# Substitutions in a helical minibinder against a YbjN domain-containing protein

## The chemical problem posed by the site

The target was a bacterial YbjN domain-containing protein. Its site combined three surfaces with different demands. A greasy helical patch, centred on Phe143, Leu147 and Val148, was bordered by charged residues, among them Glu136, Lys139, Asp150 and Lys151. Beside it lay Trp42 and Phe57, next to the polar backbone of Lys58. A loop carrying Gly59, Asp60 and Asn61 closed the edge. A binder therefore had to cover greasy surface without stranding the polar groups around it.

The starting minibinder, of 67 residues, met this site mainly with its first two helices. Leu4 and Leu8 of helix 1 and Tyr24 and Val27 of helix 2 lay against the greasy patch, while Lys2, Asp21, Ser28, Tyr30 and Gln31 made polar contacts around it. Structures and effects alike were calculated from models, not measured by experiment.

Target sequence: MLTFQRRVLIIVMNRFSRGESLMRGGKTLLGLFEDFLREQNWEWERVEGHNALRFAFKGDNGSWLCFVAAREEENQIVFYSVLEENVPEHKRIAMAELLTRANYGLVFGNFEMDFEDGELRFKTSLDGGDGEISPESIKPLLFGNILVMDKYLPGVHSLLHTDIAPKDALKLVETDENNEY

Starting binder sequence: MKILRDILEVLQEGISPEAMDLLYEIVSFYQQQFNKGKADKKIIRKIVQLVRDGDLDEAQKLLDKNR

Folding the sequences together gives this model.
């Protein structure tokens, strides 16, 4: 029987190809990301059977698992911050409203939720097209993800654990800034 | 006290690439310290405020001193 985190990982990885790596100055996209994590002195694990990494992040508002999946032949890399608990079925419609409202206005990345199992995640991604993805692109892909995930966690948690309405859950996140007008 | 929230706010104010890179280093440092149970939030807030004030050389020095 798979745990929630392992089941989520299997679904994500099955959507990405298992292509062999192409030489790009001797470094794969996944290797580029590993080099960055090594420079940060962060620990990570390769995901067996997949071209992917996982590691934990501890923010101010909670902890969660991060996943990096690389599609080497397509020149694409995706970063996920995954909520540690599933959204229960009876909360999914309200959560979809919260996530849609949170997404509106984000320049980079978006929240996603699987309606079948309640997995919630924040996704950032990079498509290099015909060009070369530089090491400098790793920073906004990672930091632009984890910082936004941490910001919205209190709103997500309040909706999960109370009867708060989605708009009010969002206000908890936005009114804490004190930078109005 | 919301250190990561403060960092995100500074990033969203349209700062220089040099300041952005320094804020990313601060997030990484904060994560390293947090994982070790050693996070000194007072010093990290001071470094973030130096970046906000545009004192990037001093922010870098203080960060390096505390690595």
């Amino acid at each position: 029987m798979l745990t929630f985190q392992r089941r989520v990982l299997i679904i994500v990885m099955n959507r990405f190809s298992r292509g062999e790596s192409l030489m790009r100055g001797g470094k794969t996209l996944l290797g580029l990301f590993e080099d960055f994590l090594r420079e940060q002195n962060w620990e990570w694990e390769r995901v067996e059977g997949h071209n992917a990494l996982r590691f934990a992040f501890k923010g101010d508002n909670g902890s969660w698992l991060c996943f990096v999946a690389a599609r080497e032949e397509e020149n694409q890399i995706v970063f996920y911050s995954v909520l540690e608990e599933n959204v229960p079925e009876h909360k999914r419609i309200a959560m979809a409203e919260l996530l849609t409202r949170a997404n509106y206005g984000l320049v980079f990345g978006n929240f996603e939720m699987d309606f079948e199992d309640g997995e919630l995640r924040f996704k950032t991604s990079l498509d290099g097209g015909d060009g070369e993805i530089s090491p400098e692109s790793i920073k906004p892909l990672l930091f632009g993800n984890i910082l936004v995930m941490d910001k919205y966690l209190p709103g997500v948690h309040s909706l999960l654990h109370t009867d708060i309405a989605p708009k009010d859950a969002l206000k908890l996140v936005e009114t804490d800034e004190n930078n109005e007008y | 006290m919301k250190i990561l929230r403060d960092i995100l706010e500074v990033l969203q104010e349209g700062i220089s690439p040099e300041a952005m890179d320094l804020l990313y280093e601060i997030v990484s440092f904060y994560q390293q310290q947090f994982n070790k149970g050693k996070a000194d939030k007072k010093i990290i807030r001071k470094i973030v405020q130096l970046v906000r004030d545009g004192d990037l050389d001093e922010a870098q020095k203080l960060l390096d001193k505390n690595r």

Each mutant was compared with the reference, the best design at that point.

## R5Y + L8E

Both substitutions fell on helix 1 of the binder. Arg5 lay along the target's Lys151, despite their like charges, and its side chain hydrogen-bonded to the backbone of Val173. Leu8 covered Leu147, Val148 and Lys151.

Carrying R5Y + L8E, the binder was predicted to attach to the target far less firmly, and the reference was unchanged. Tyr5 rested on Lys151 and Asn179 but lost the hydrogen bond. Glu8 gained a salt bridge with Lys151 yet kept only Leu147 of its greasy contacts. The likely reason is that a charged group was poorly suited to a greasy pocket, even with a lysine nearby.

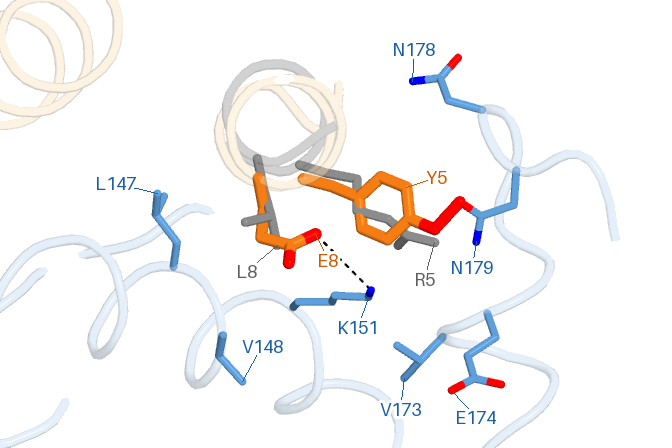
Close-up of R5Y and L8E with the old side chains in gray, the new ones in orange and target residues, including Leu147, Val148 and Lys151, in blue. Throughout, dashed lines are the polar contacts of just the one model drawn; the text counts only contacts that most of the models share.

## D21K + Y30H

Both residues belonged to helix 2. Asp21 formed a salt bridge with the target's Lys139, although it also sat near the like-charged Glu136. Tyr30 lay against Asp60 and hydrogen-bonded to it.

D21K + Y30H rendered the binder far less potent at binding the target, by prediction, and the reference stood. The model settled on no reliable placement for either new side chain, so no new contacts can be described. D21K probably replaced an attraction to Lys139 with a repulsion, but the share of each substitution is unknown.

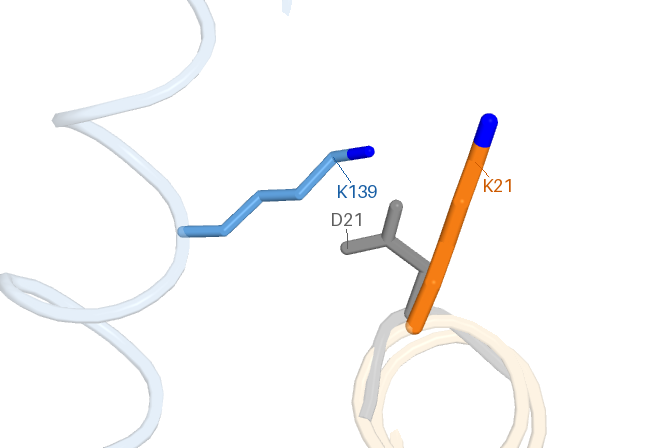
Close-up of D21K with the target's Lys139.

## I3P + M20Q

Ile3, near the start of helix 1, gave a backbone hydrogen bond to the target's Asp60. Met20, on helix 2, had no steady contact with the target.

Predicted affinity for the I3P + M20Q mutant went up, and it became the reference. Pro3 only grazed Asp60; proline has no backbone N–H to offer. Gln20 remained without contact. Elsewhere, Lys2 settled against Asp60 and Asn61, and Phe34 reached Gly59. Proline's rigidity may have favoured the start of the helix, though the pair was never separated.

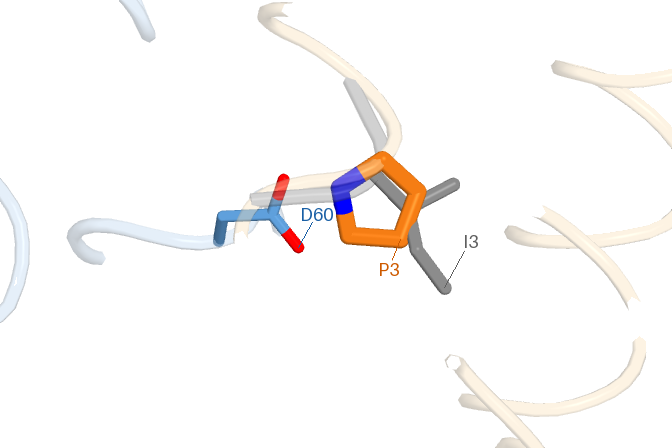
Close-up of I3P with the target's Asp60.

## K2L + E9G + Q31E

Lys2, in the binder's N-terminal loop, lay against Asp60 and Asn61 and hydrogen-bonded to Asn61. Glu9, on helix 1, had no steady contact. Gln31, on helix 2, covered Trp42 and Phe57, and its side chain hydrogen-bonded to the backbone of Lys58.

Carrying K2L + E9G + Q31E, the binder was expected to attach to the target far less firmly, so the reference was retained. Leu2 touched only Asp60, and Gly9 touched nothing. Glu31 kept its hydrogen bond and its packing, adding Lys58, while Leu4 lost Asp150. One plausible cause is the loss of a positive charge beside Asp60, but three changes came together.

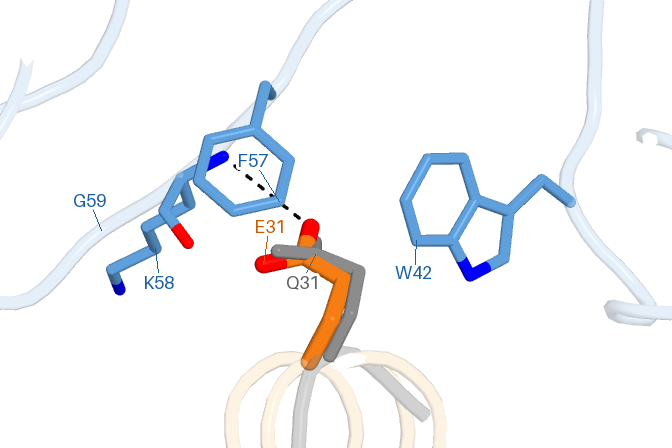
Close-up of Q31E with the target's Trp42, Phe57, Lys58 and Gly59.

## Q31S + F34P

Gln31 again began with its contacts to Trp42, Phe57 and the Lys58 backbone. Phe34, farther along helix 2, lay over Lys58 and Gly59.

Q31S + F34P rendered the binder neither more nor less potent at binding the target, according to the prediction, and the reference was kept. Ser31 touched only Phe57, and Pro34 had no steady contact. The contacts alone do not explain why so much could be lost at no apparent cost; perhaps this edge contributed little.

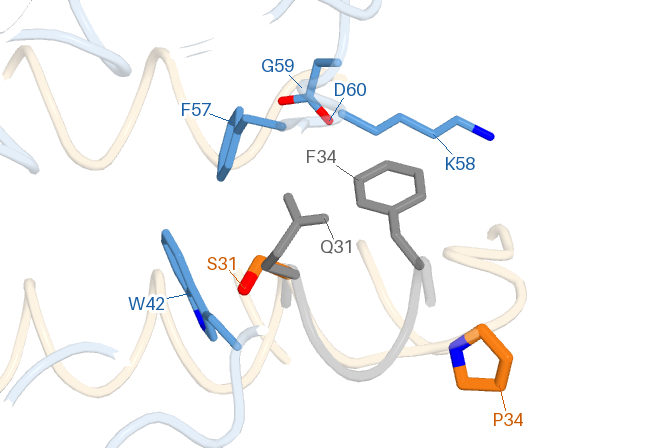
Close-up of Q31S and F34P with target residues including Trp42, Phe57, Lys58 and Gly59.

## V27I + Y30Q

Val27, on helix 2, packed against the target's Phe143 and Leu147. Tyr30 both covered Asp60 and hydrogen-bonded to it.

Predicted affinity for the V27I + Y30Q mutant stayed about the same, and the reference did not change. Ile27 kept both greasy contacts and added Phe57. Gln30 kept the hydrogen bond but not the packing. Lys41 gained a salt bridge with Asp60, Ile7 reached Leu147, and Gln31 hydrogen-bonded to the Ala56 backbone; Arg5 lost its contact with Lys151, and Leu8 its contact with Val148. The likely reason for the tie is that both substitutions preserved the essential character of the old side chains, one greasy and one able to hydrogen-bond.

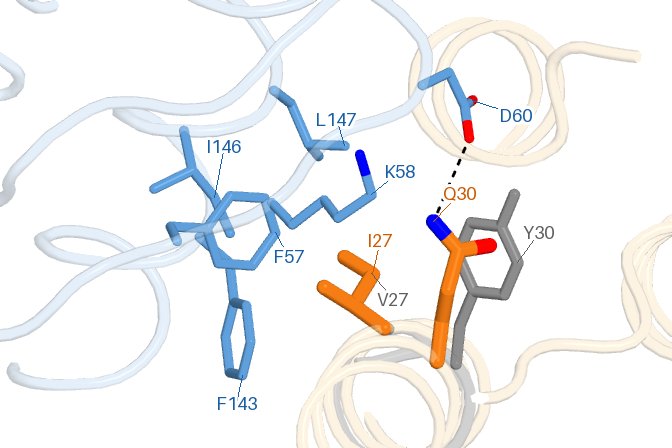
Close-up of V27I and Y30Q with target residues including Phe57, Asp60, Phe143 and Leu147.

## V27A + F34L

The two positions were Val27, against Phe143 and Leu147, and Phe34, against Lys58 and Gly59.

Carrying V27A + F34L, the binder was predicted to attach to the target with about equal firmness, leaving the reference in place. Ala27 kept Phe143 but lost Leu147, as expected of a shorter side chain. Leu34 retained both contacts of the phenylalanine. Tyr24 gained Pro140, and Gln31 exchanged its hydrogen bond with the Lys58 backbone for one with Trp42. These gains may have offset the smaller residue at 27.

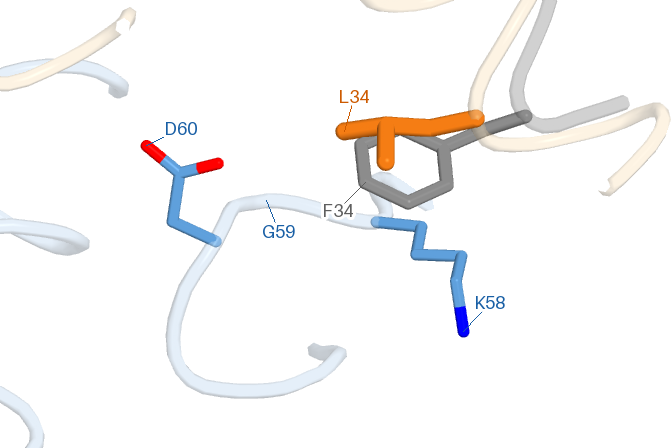
Close-up of F34L with the target's Lys58, Gly59 and Asp60.

## Y24S + Q31L

Tyr24, on helix 2, lay against the target's Lys139 and Phe143. Gln31 had its usual packing and its hydrogen bond to the Lys58 backbone.

Y24S + Q31L rendered the binder far less potent at binding the target, by prediction, and the reference remained. Neither new side chain could be placed reliably. Serine is too small to replace the broad aromatic face of tyrosine, which probably contributed, but the pair does not isolate that effect.

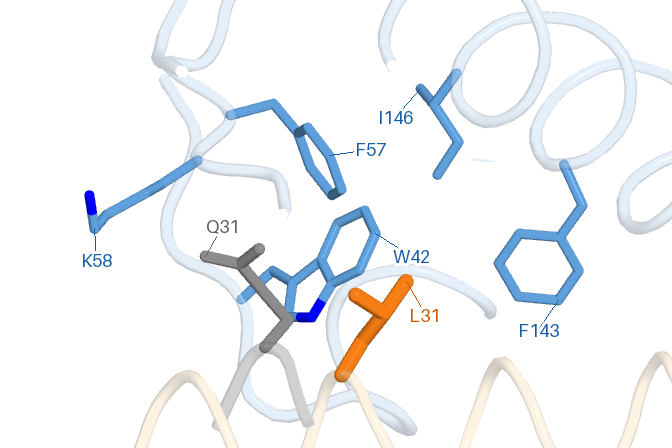
Close-up of Q31L with target residues including Trp42, Phe57 and Lys58.

## Q31L + Q60R

Q31L was now paired with a change at Gln60, on helix 4, which had no steady contact with the target.

Predicted affinity for the Q31L + Q60R mutant went down by a large margin, and the reference was not replaced. Leu31 still covered Trp42 and Phe57 but could not hydrogen-bond to Lys58. Arg60 touched nothing. Leu4 lost Phe57, Asp21 lost its salt bridge with Lys139, and Gln32 lost its hydrogen bond to the Gln40 backbone. The missing bond at 31 is unlikely to be the whole cause, since Q31S + F34P had also lost it; a bulky greasy group beside a polar backbone may have been the greater burden.

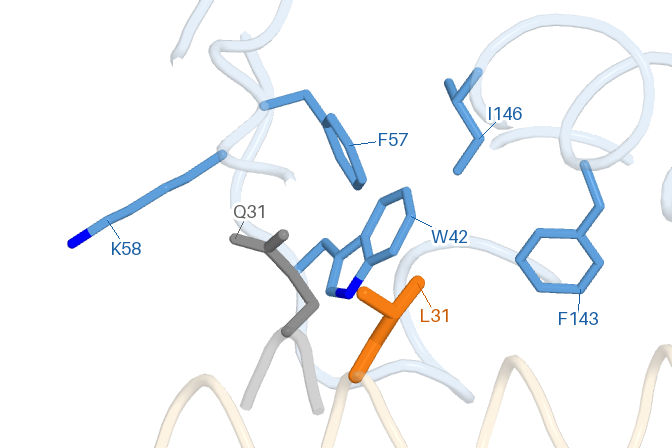
Close-up of Q31L, in the mutant with Q60R, with target residues including Trp42, Phe57 and Lys58.

## Q31M + K41Y

Gln31 was altered again, together with Lys41 on helix 3, which only brushed the target's Asp60.

Carrying Q31M + K41Y, the binder was modelled as attaching to the target far less firmly, and the reference was unaltered. Met31 covered Trp42 and Phe57 without a hydrogen bond, much as leucine had, and Tyr41 made no steady contact. Lys2 lost Asn61, Tyr30 its packing on Asp60, and Phe34 lost Gly59. The same mismatch between a greasy side chain and a polar edge may apply, though the loss of Lys41's charge cannot be excluded.

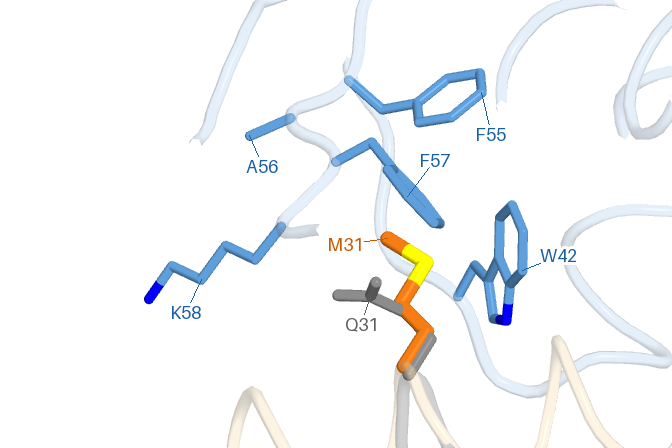
Close-up of Q31M with target residues including Trp42, Phe57 and Lys58.

## M1H + V27L + Q31Y

Met1, in the N-terminal loop, had no steady contact. Val27 covered Phe143 and Leu147, and Gln31 made its familiar contacts.

M1H + V27L + Q31Y rendered the binder less potent at binding the target, by prediction, so the reference was held. His1 grazed Asp60, and Leu27 added Ile146 to its greasy contacts. Tyr31 kept Trp42 and Phe57, but its hydrogen bond moved to the Glu43 backbone. Pro3, Ile7 and Tyr24 gained contacts with Asp60, Leu147 and Pro140 respectively, whereas Arg5 left Lys151 and Leu8 left Val148. The contacts do not settle the cause; the bulk of tyrosine at 31 is one possibility.

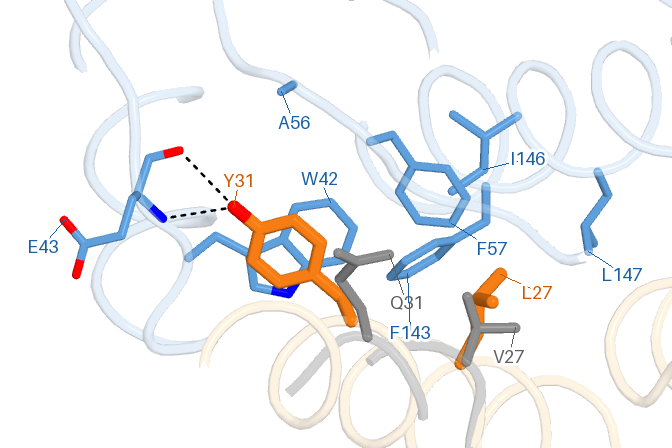
Close-up of V27L and Q31Y with target residues including Trp42, Glu43, Phe57, Phe143 and Leu147.

## Q32N + F34L

Gln32, on helix 2, used its side chain to hydrogen-bond to the backbone of the target's Gln40. Phe34 lay over Lys58 and Gly59.

Predicted affinity for the Q32N + F34L mutant went up, and it became the new reference. Asn32 kept the hydrogen bond, and Leu34 kept both contacts. The listed contacts therefore do not explain the gain. A smaller greasy side chain at this edge may have been less costly, but F34L had made no difference alongside V27A, and the pair was not separated.

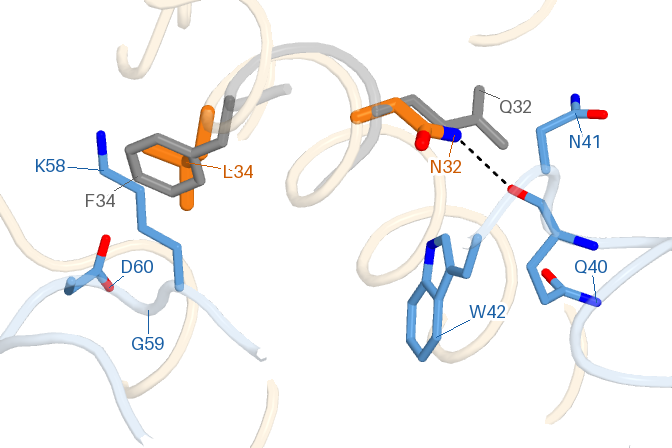
Close-up of Q32N and F34L with target residues including Gln40, Trp42, Lys58 and Gly59.

## L8Q + S28L

Leu8 covered Leu147, Val148 and Lys151. Ser28, on helix 2, packed against the target's Gln40 and hydrogen-bonded to it.

Carrying L8Q + S28L, the binder was predicted to attach to the target far less firmly, and the reference was preserved. Gln8 kept only Leu147. Leu28 touched Gln40, Trp42 and Phe143 but could not hydrogen-bond, and Asn32 lost its bond to the Gln40 backbone. The pair probably placed polarity where the site was greasy and grease where it was polar.

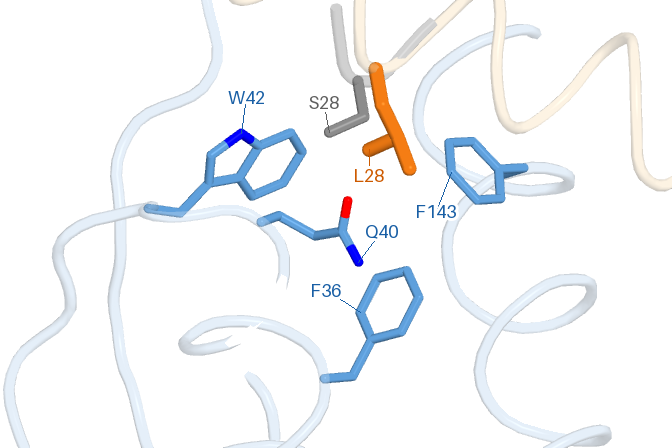
Close-up of S28L with target residues including Gln40, Trp42 and Phe143.

## D6F + I15P + Q31S

Asp6, on helix 1, and Ile15, in the following loop, had no steady contact. Gln31 covered Trp42, Phe57 and Lys58 and hydrogen-bonded to the Lys58 backbone.

D6F + I15P + Q31S rendered the binder more potent at binding the target, by prediction, and this mutant became the reference. Phe6 and Pro15 still touched nothing. Ser31 kept only Phe57, while Asn32 gained a hydrogen bond to Trp42. As direct contacts at 31 shrank, part of the gain may have come from within the binder, for instance from proline stiffening the loop; the contacts cannot confirm this.

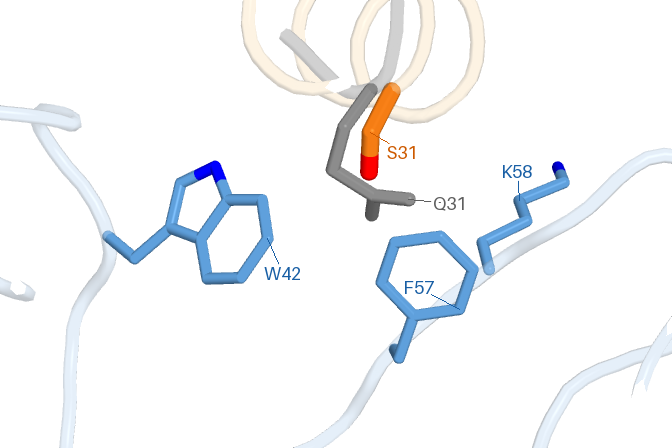
Close-up of Q31S with the target's Trp42, Phe57 and Lys58.

## M1Q + L8V + Y24M

Met1 now packed against the target's Glu180 and gave it a backbone hydrogen bond. Leu8 covered Leu147, Val148 and Lys151, and Tyr24 lay against Lys139, Pro140 and Phe143.

Predicted affinity for the M1Q + L8V + Y24M mutant went down sharply, and the reference stayed as it was. Gln1 preserved both contacts with Glu180. Val8 reached only Leu147, and Met24 lost Pro140. Ser31 gained a hydrogen bond to the Lys58 backbone, evidently without compensating. The shorter side chain at 8 and the lost aromatic ring at 24 are both plausible causes, and were not separated.

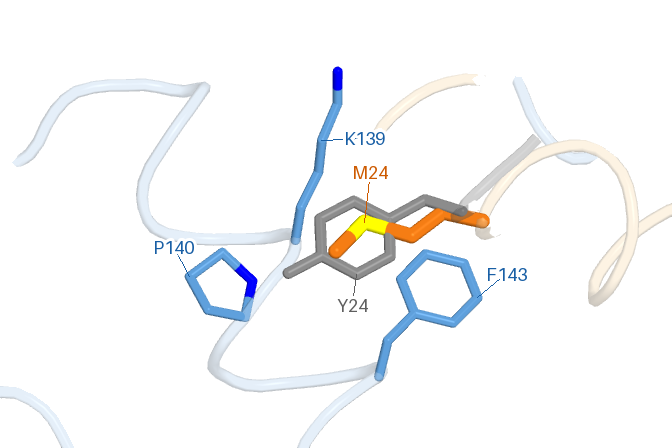
Close-up of Y24M with the target's Lys139, Pro140 and Phe143.

## The resulting design

The best design overall was the D6F + I15P + Q31S mutant, which also carried I3P, M20Q, Q32N and F34L. It was predicted to bind far better than the starting design, with a confidently modelled interface.

Final binder sequence: MKPLRFILEVLQEGPSPEAQDLLYEIVSFYSNQLNKGKADKKIIRKIVQLVRDGDLDEAQKLLDKNR

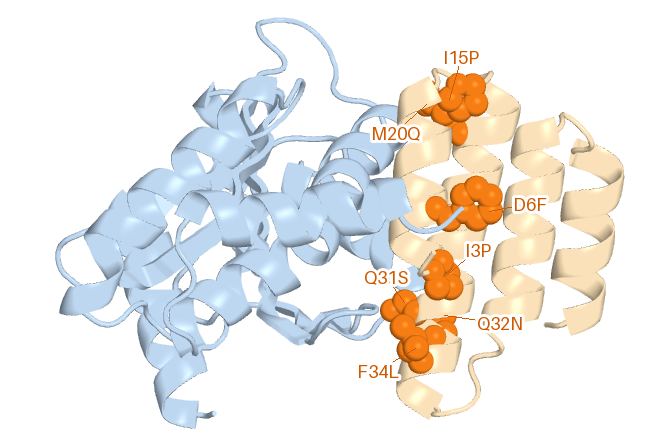
The whole final complex, with the target in pale blue, the binder in pale orange and the side chains that differ from the start as orange spheres.

## What this target wants from a binder

The predictions favoured a greasy core with polar residues around it. Position 8 called for leucine against Leu147 and Val148: glutamate, glutamine and valine all appeared in much weaker mutants, though never alone. Position 24 favoured tyrosine over Lys139 and Phe143, with serine and methionine faring badly in combination. Position 27 needed only modest greasy bulk, since isoleucine and alanine were tolerated in their pairs.

Around this core, the predictions favoured keeping Asp21 for Lys139, Ser28 for Gln40, and Lys2 near Asp60 and Asn61. At position 30, a side chain able to hydrogen-bond to Asp60 appeared sufficient, as tyrosine or glutamine. Asparagine served at 32 as glutamine had, bonding to the Gln40 backbone.

Position 31 favoured a small polar residue. Serine was tolerated in one mutant and present in the best, whereas leucine, methionine, glutamate and tyrosine all accompanied losses. Leucine suited position 34, although the tie with proline suggests a modest role. The patterns to avoid were polar or shortened side chains at 8, loss of the aromatic ring at 24, bulky greasy groups at 28 and 31, and positive charge facing Lys139. Because every substitution was tested in company, these remain preferences to check one at a time.